User: The target is a bacterial DtxR family transcriptional regulator.

Target sequence: MEKERIEEMLELLWTLRESGRDALDLVIRKSSDENPNEVLEALEKDGLISIEKGKVSLAPGAERRAREIVRRYRLAETLLAQVLELEDREVMDTACKFEHVLSPKVTESICTFLGHPPVCPHGKPIPRGPCCLRAETQMKPLVSRLTDMDVGAEVSIVFIAPVQHQTLDRLGGFGVVPGSILRLHQKKPSFVVQIGETTVALDEEIAREIYVKNV

Starting minibinder: ELTEEQREIFIRMYQAREYFKEELRDIIYELYYELRYDSGMSEEEAIERAIERIARLIEEYQEFMRELLQ

Co-folded model of the target and the binder:
Amino acid sequence: MEKERIEEMLELLWTLRESGRDALDLVIRKSSDENPNEVLEALEKDGLISIEKGKVSLAPGAERRAREIVRRYRLAETLLAQVLELEDREVMDTACKFEHVLSPKVTESICTFLGHPPVCPHGKPIPRGPCCLRAETQMKPLVSRLTDMDVGAEVSIVFIAPVQHQTLDRLGGFGVVPGSILRLHQKKPSFVVQIGETTVALDEEIAREIYVKNV
Amino acid sequence: ELTEEQREIFIRMYQAREYFKEELRDIIYELYYELRYDSGMSEEEAIERAIERIARLIEEYQEFMRELLQ
């Protein structure tokens, strides 16, 4: 049994379940496979689905596999929708075939590139993956003000907004320059940072003009 | 509210995304024509080649983003 046929059936079952639908007759009608009963029989024989009283359900052992298939499909669909237009339907149909061969690594890269989209172009939820969980933990701008960082953070200076030349010269003398790595030790009563072996106290006005990224 | 510097970084990020979207579009159209017109490469080989090109393009984008934020 071709991998593509199995994956398309598992995706269909998951998608119908999202709408509260599990009727066997409906699954057969909605399937684009030439012989859906053959696929359903193979899946049942392998213990990936169960069919009882005219209803089809995913077995617990197939749940994660179906989830990963759906995630891959909806991410690929979202990527294609960003680069293709409606009149490109034949291109879209042909290109959707790569959905079946995406590796987990490439899938994660696509998800990150797209900005961890919560929904696909058809409004269906995109199952979350490891990269999405990391993004939720670090849902901060790529560049932040030093004043917005937590105590204990280790950060790299991206740029310093010029306010006064004398202030910039003094900061440079302490190693507070773009590219420097600093650790934020304290925010009150003043910002205390460590750069190498040097500890520097900065007032809030100066700290607000230092822009950083996580190391 | 974004600072002028933050706005500049976001604008350059947006421009980079648009550039890489155009490169992705080219890869997809080339795959389409390879499958439709040229029969010297199997469907599986053409698809795998396209996926490798997409992965490399995303790696190039990620490297560009790292350098932009240095």

Advisor: All the structures and binding effects discussed here are computed, not measured.

User: The first round is Phe20→Tyr/Lys21→Leu/Ile28→Met, in the binder's first helix. Phe20 grazes the target's Phe113, Lys21 grazes its Gln82 and Val83, and Ile28 rests against its Leu80, Leu84 and Ala95. What happens?

Advisor: Computed binding goes down, so the starting sequence remains the working design. The variant has no reliable placement on the target, and no single replacement can be blamed.

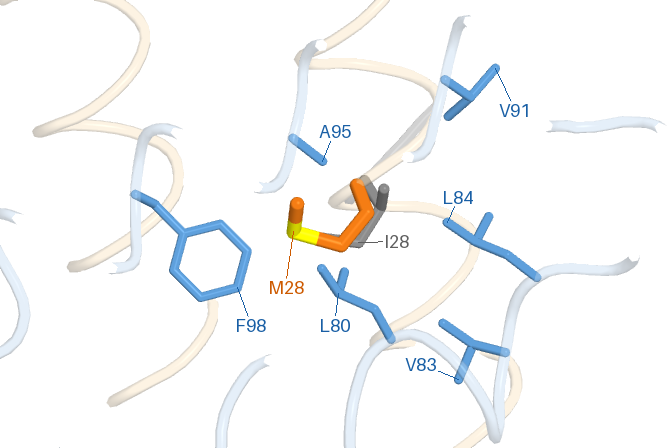
Ile28→Met near target Leu80, Leu84 and Ala95, with the old side chain gray, the new one orange and target residues blue. The close-ups each come from a single predicted structure, whose polar contacts are dashed; some don't hold up in repeat predictions, and the text doesn't count them.

User: What about Gln70→Met, at the binder's tail, which has no lasting target contact?

Advisor: Predicted binding is essentially unchanged, and Gln70 stays. The pose shifts, but methionine finds no steady partner either.

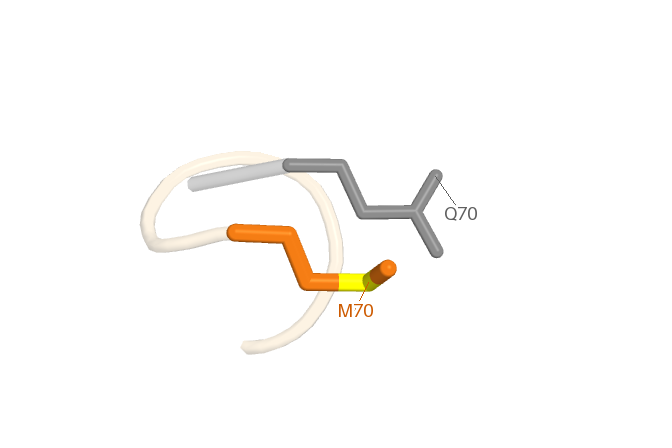
Gln70→Met, with no target residue close enough to draw.

User: And Gln6→Ile, early in the first helix, also without a steady contact?

Advisor: The predicted effect is negative, and the pose becomes uncertain. The contacts don't explain why. Gln6 is kept.

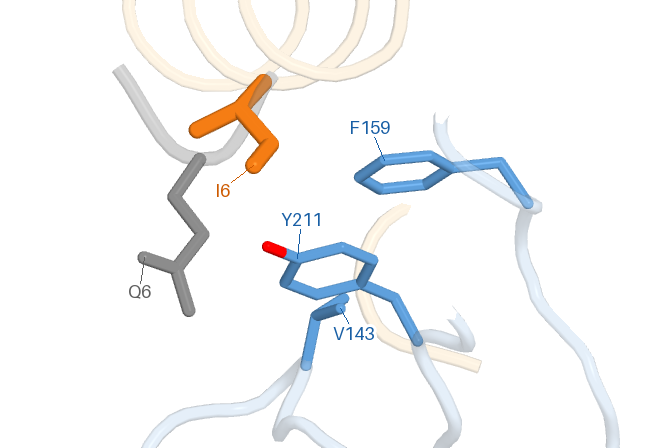
Gln6→Ile with target Val143, Phe159 and Tyr211.

User: Met13→Glu/Glu44→Arg changes a residue in each helix, neither holding on to the target. How does it fare?

Advisor: It is a better predicted binder and becomes the working design. In a shifted pose, Arg44 forms a salt bridge with the target's Glu4, while Glu13 has no steady contact. Turning a like charge into an opposite one plausibly helps, though neither replacement is tested alone.

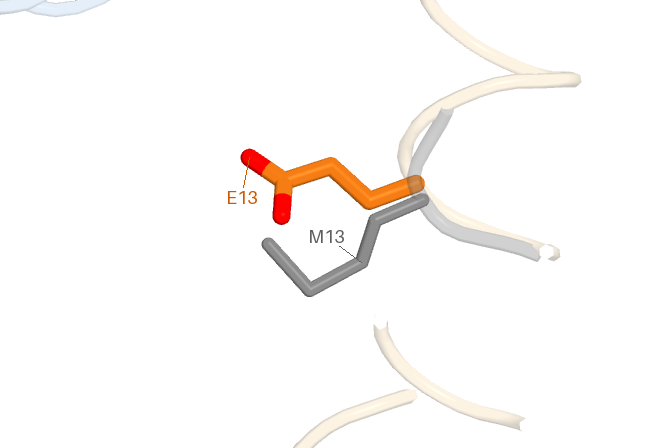
Met13→Glu, with no target residue near enough to show.

User: Next is Leu2→Ile/Arg7→Asn/Ile58→Val. Leu2, in the opening loop, touches target Val158, Arg7 has no stable partner, and Ile58, in the second helix, meets target Ser109 and Ile110.

Advisor: This is predicted to impair binding and is dropped. Ile2 keeps Val158 and Asn7 brushes Val158 and Phe159, but Val58 loses Ile110. The pose moves, and the bridge to target Glu4 disappears. Valine may be too short, although the other replacements could contribute.

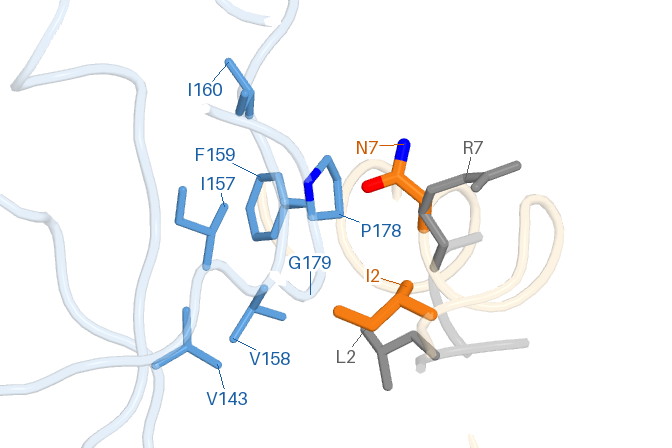
Leu2→Ile and Arg7→Asn beside target Val158 and Phe159.

User: What does Leu2→Tyr do to that contact with target Val158?

Advisor: Computed binding holds about level, so Leu2 stays. Tyrosine keeps Val158 and reaches the target's Lys213 as the pose shifts. Added contacts need not bring a predicted gain.

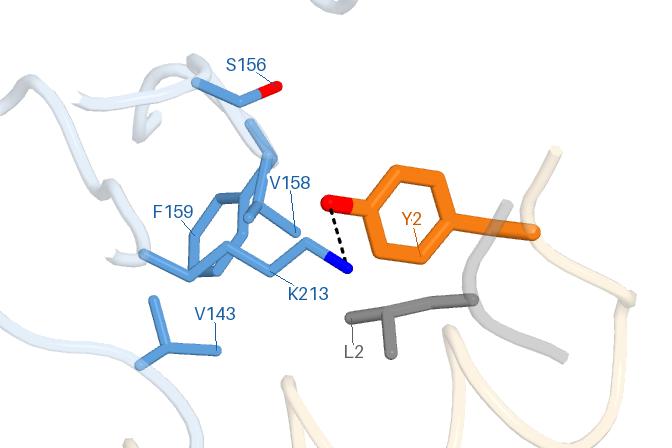
Leu2→Tyr with target Val158 and Lys213.

User: Tyr29, in the first helix, only skims the target's Leu86. What follows from Tyr29→Leu?

Advisor: The variant is a poorer predicted binder and is set aside. Leu29 has no steady contact. It may lack the reach, though such a light contact is a thin explanation.

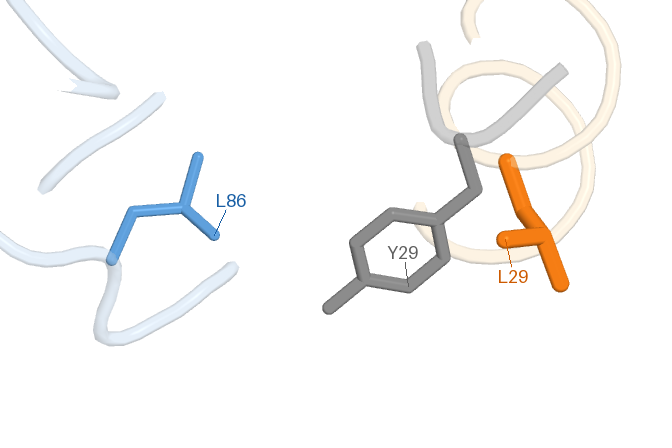
Tyr29→Leu next to target Leu86.

User: How about Tyr14→Lys/Ile58→Asn/Tyr61→Ile? Tyr14 brushes target Glu209, Ile58 lies against Ser109 and Ile110, and Tyr61 against Phe113.

Advisor: Computed binding drops sharply, with no dependable pose, and nothing is kept. Putting polar asparagine against a largely nonpolar patch while removing the ring beside Phe113 could be costly, but Lys14 may share the responsibility.

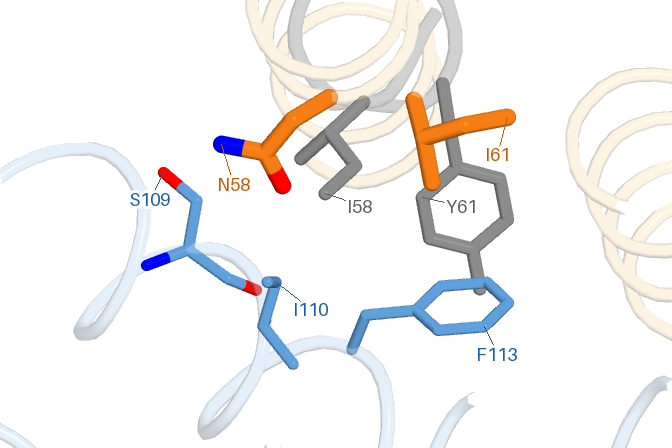
Ile58→Asn and Tyr61→Ile facing target Ser109, Ile110 and Phe113.

User: Ile54, in the second helix, sits against the target's Phe98. What comes of Ile54→Gln?

Advisor: The predicted effect is strongly negative, and the binder cannot be placed with confidence. A polar amide probably suits this greasy site badly, since burying it means shedding water without a replacement partner. Ile54 stays.

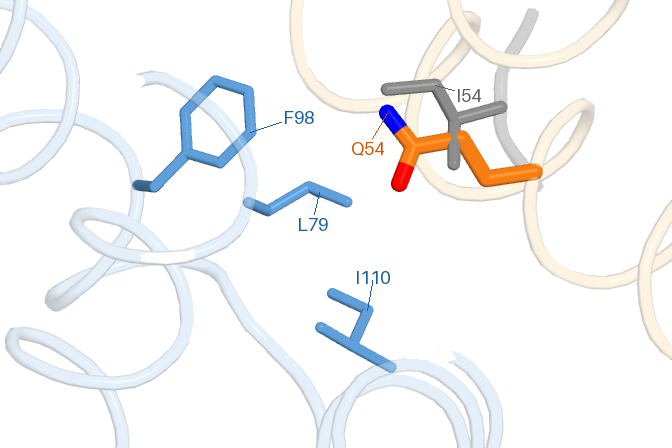
Ile54→Gln among target Leu79, Phe98 and Ile110.

User: A helical turn away, Ile51 nestles against target Phe98, Val101 and Leu102. And Ile51→Phe?

Advisor: It is a much poorer predicted binder and is discarded. The ring keeps Phe98 and Leu102 and adds Val106 and Ile110, but loses Val101. The pose shifts, and binder Ala55 comes off Val106, suggesting that the ring is too bulky for the helix to seat as before.

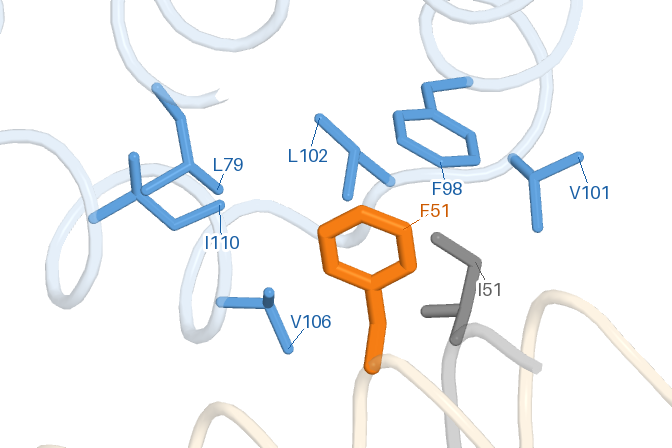
Ile51→Phe amid target Phe98, Val101, Leu102, Val106 and Ile110.

User: What about Ile58→Leu, where isoleucine contacts target Ser109 and Ile110?

Advisor: Computed binding goes up, and Leu58 joins the working design. It retains both contacts and adds the target's Phe113. In the adjusted pose, binder Phe10 and Glu13 meet target Leu142, and Tyr14 meets Tyr211. Leucine branches farther from the backbone, which probably fits this patch better and also favors a helix.

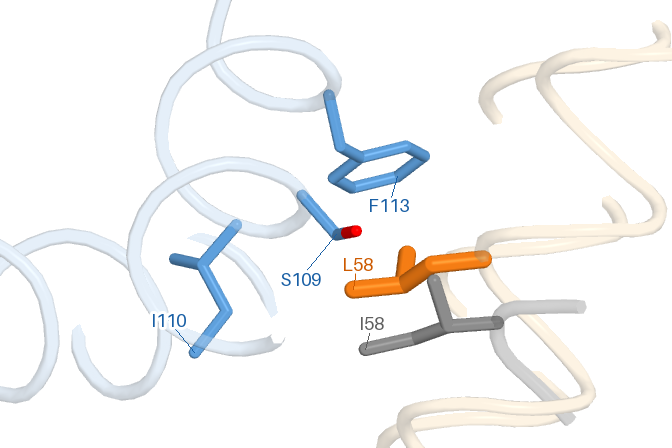
Ile58→Leu against target Ser109, Ile110 and Phe113.

User: In the first helix, Arg25 now leans on target Val83, and Tyr29 on Leu84. What does Arg25→Ala/Tyr29→Met do?

Advisor: There is no appreciable predicted change, and the pair is not adopted. Ala25 only grazes Val83 and Leu84, while Met29 maintains the Leu84 contact. A ring at binder position 29 therefore seems dispensable here, with long, flexible methionine able to stand in.

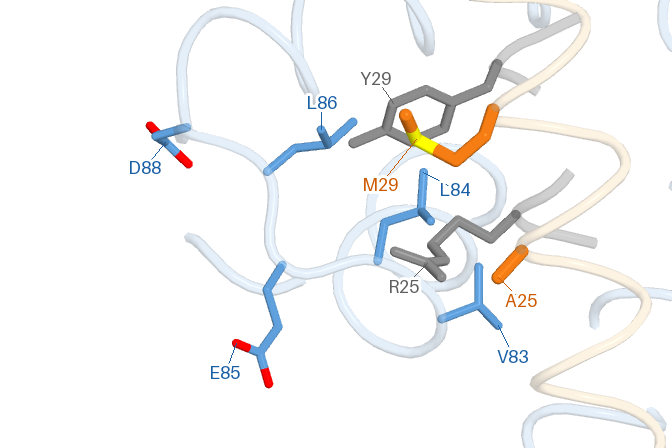
Arg25→Ala and Tyr29→Met near target Val83 and Leu84.

User: Ala55, in the second helix, makes only glancing contact with target Val106. What about Ala55→Ile?

Advisor: It is predicted to impair binding severely, so alanine stays. Ile55 does pack against Val106, but binder Ile47 loses target Val101, and Ile51 loses Leu102. The branched side chain may act as a wedge between closely spaced helices.

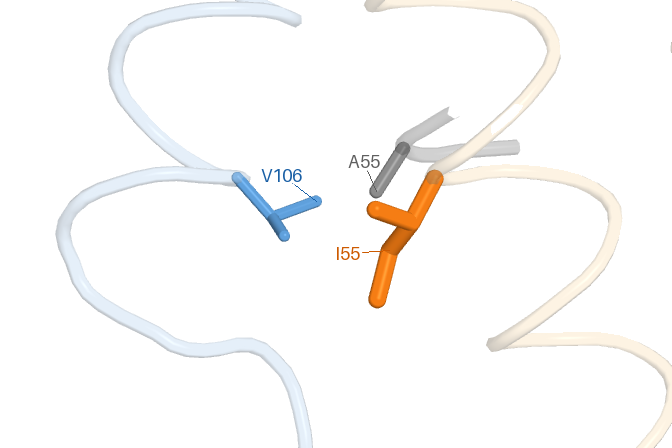
Ala55→Ile opposite target Val106.

User: Next comes Arg17→Leu/Arg36→Lys/Ile51→Met. Arg17 hydrogen-bonds to the backbone of target Phe113, Arg36 pairs with Glu90, and Ile51 touches Phe98, Val101, Leu102 and Val106.

Advisor: Computed binding falls, and the working design stands. Lys36 preserves the salt bridge, but Leu17 cannot make the side-chain hydrogen bond, and Met51 loses Phe98 in a shifted pose. Either loss could matter.

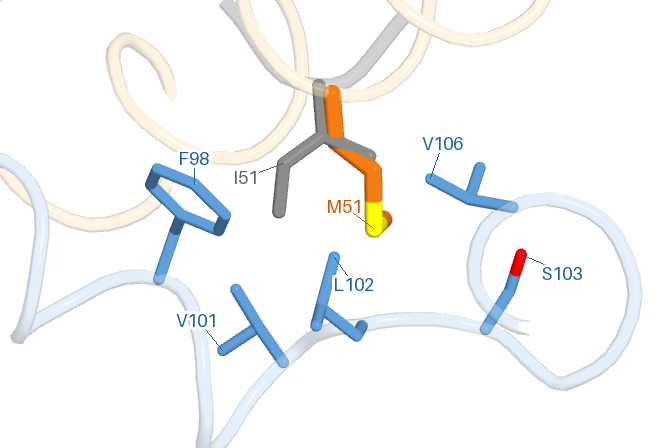
Ile51→Met with target Phe98, Val101, Leu102 and Val106.

User: Ile47, in the second helix, lies on target Lys97, Phe98 and Val101. How does Ile47→Phe do?

Advisor: It is predicted to improve binding and is carried forward. Phe47 keeps Lys97 and Phe98 and trades Val101 for Thr94. There seems to be room here for a flat ring against Phe98 and the nonpolar stem of Lys97. Distant contacts also change, with binder Leu2 and Arg7 reaching target Phe159, so the benefit may not be wholly local.

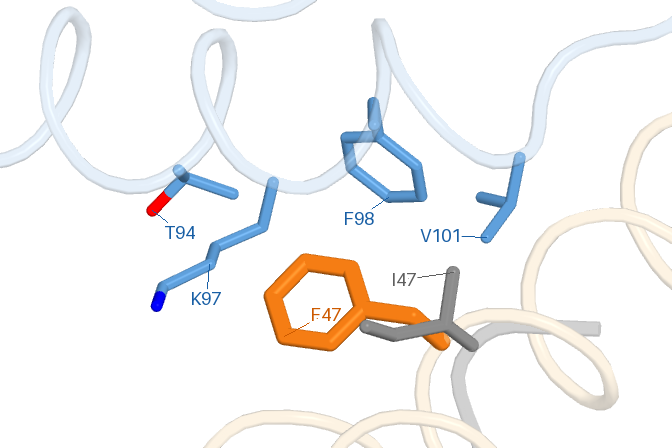
Ile47→Phe beside target Thr94, Lys97, Phe98 and Val101.

User: And Ile11→Met/Glu13→Leu, in the first helix? Ile11 presses on target Phe159 and Tyr211, while Glu13 skims Pro141 and Leu142.

Advisor: The predicted effect is large and negative, so both are rejected. Met11 keeps only Phe159, and Leu13 has no steady partner. The pose moves, and binder Leu2, Arg7 and Phe10 lose contacts. Isoleucine's compact shape may anchor this end, but the round does not isolate it.

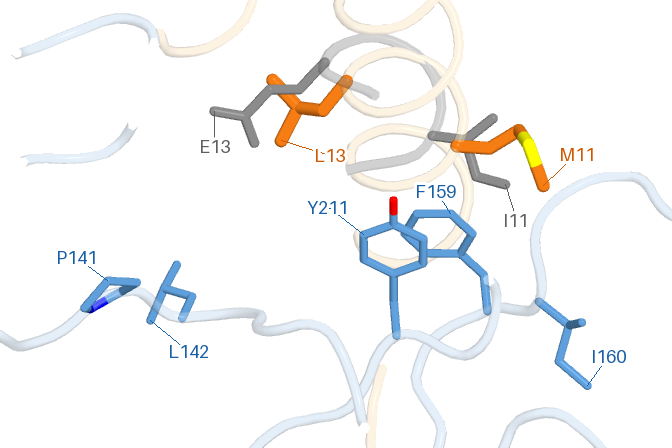
Ile11→Met and Glu13→Leu near target Pro141, Leu142, Phe159 and Tyr211.

User: What about Ala55→Gly/Glu59→Asp/Leu69→Arg, along the second helix? Ala55 now rests on target Val106, Glu59 pairs with Lys105, and Leu69 has no steady contact.

Advisor: Computed binding rises, and all three enter the working design. Gly55 just brushes Val106, and Asp59 retains the salt bridge. Arg69 sits near the target's Lys140, normally an unfavorable pairing of like charges, but binder Glu13 gains a salt bridge to that lysine. The new bridge or the reduced bulk at position 55 may help, though credit cannot be divided.

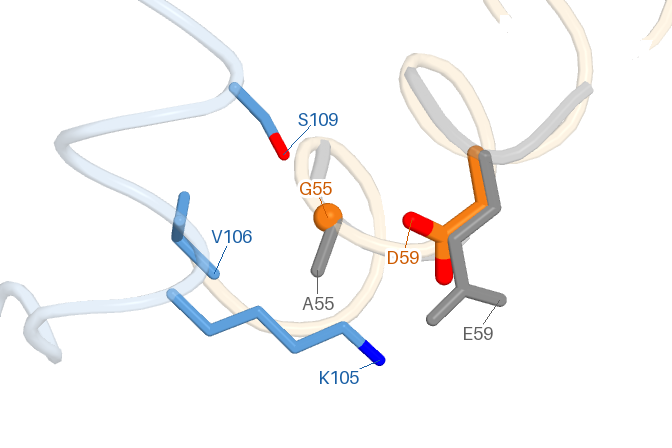
Ala55→Gly and Glu59→Asp with target Lys105, Val106 and Ser109.

User: What happens with Arg17→His/Ala50→Ser? Arg17 now touches target Leu142 and hydrogen-bonds to the backbone of Val143, and Ala50 contacts Phe98.

Advisor: Predicted binding stays much the same, and neither is kept. His17 hydrogen-bonds to the backbone of Phe113 instead and packs against Phe113 and Pro141, while Ser50 still meets Phe98. Binder Glu13 loses its bridge to Lys140, so gains and losses may cancel.

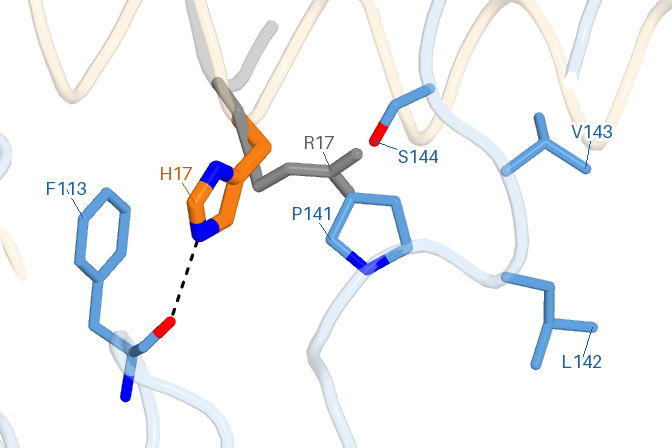
Arg17→His among target Phe113, Pro141, Leu142 and Val143.

User: Which design is best overall, and what does this target want?

Advisor: The best carries Met13→Glu/Glu44→Arg/Ile47→Phe/Ala55→Gly/Ile58→Leu/Glu59→Asp/Leu69→Arg. It is a far better predicted binder than the start, with a confidently modelled interface.

Final sequence: ELTEEQREIFIREYQAREYFKEELRDIIYELYYELRYDSGMSEREAFERAIERIGRLLDEYQEFMRELRQ

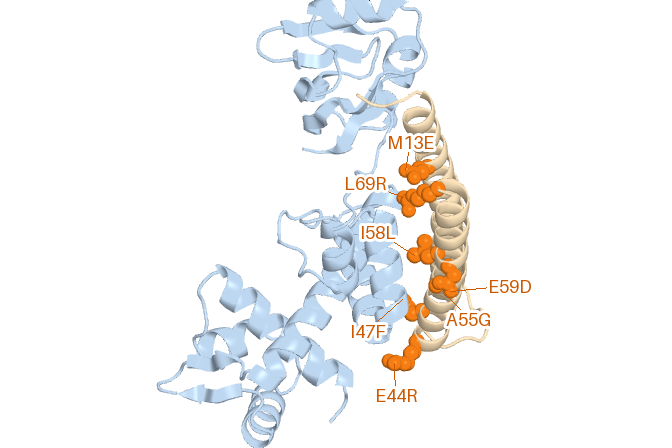
The final complex, with the target pale blue, the binder pale orange and side chains that differ from the start as orange spheres.

The predictions favor a fitted nonpolar face on the binder's second helix, covering the target from Phe98 to Phe113. That means an aromatic ring at binder position 47, isoleucine at 51 and 54, something very small at 55 and leucine at 58, with Tyr61 beside target Phe113.

On the first helix, binder Leu24 and Ile28 cover target Leu80, Val83 and Leu84, while Phe10, Ile11 and Tyr14 cover the patch around Phe159 and Tyr211. Binder position 17 appears to suit a hydrogen-bond donor that can reach the target backbone. Opposite charges line the edges, pairing binder Glu13, Glu43, Arg44 and Asp59 with target Lys140, Lys97, Glu4 and Lys105, respectively. These roles rest on modelled contacts and combined replacements, so they are less certain.

Single replacements argue most strongly against a ring at binder position 51, a polar side chain at 54 and branched bulk at 55, and also against isoleucine at 6 and leucine at 29. The predictions favor extra size only where the target appears to have room for it.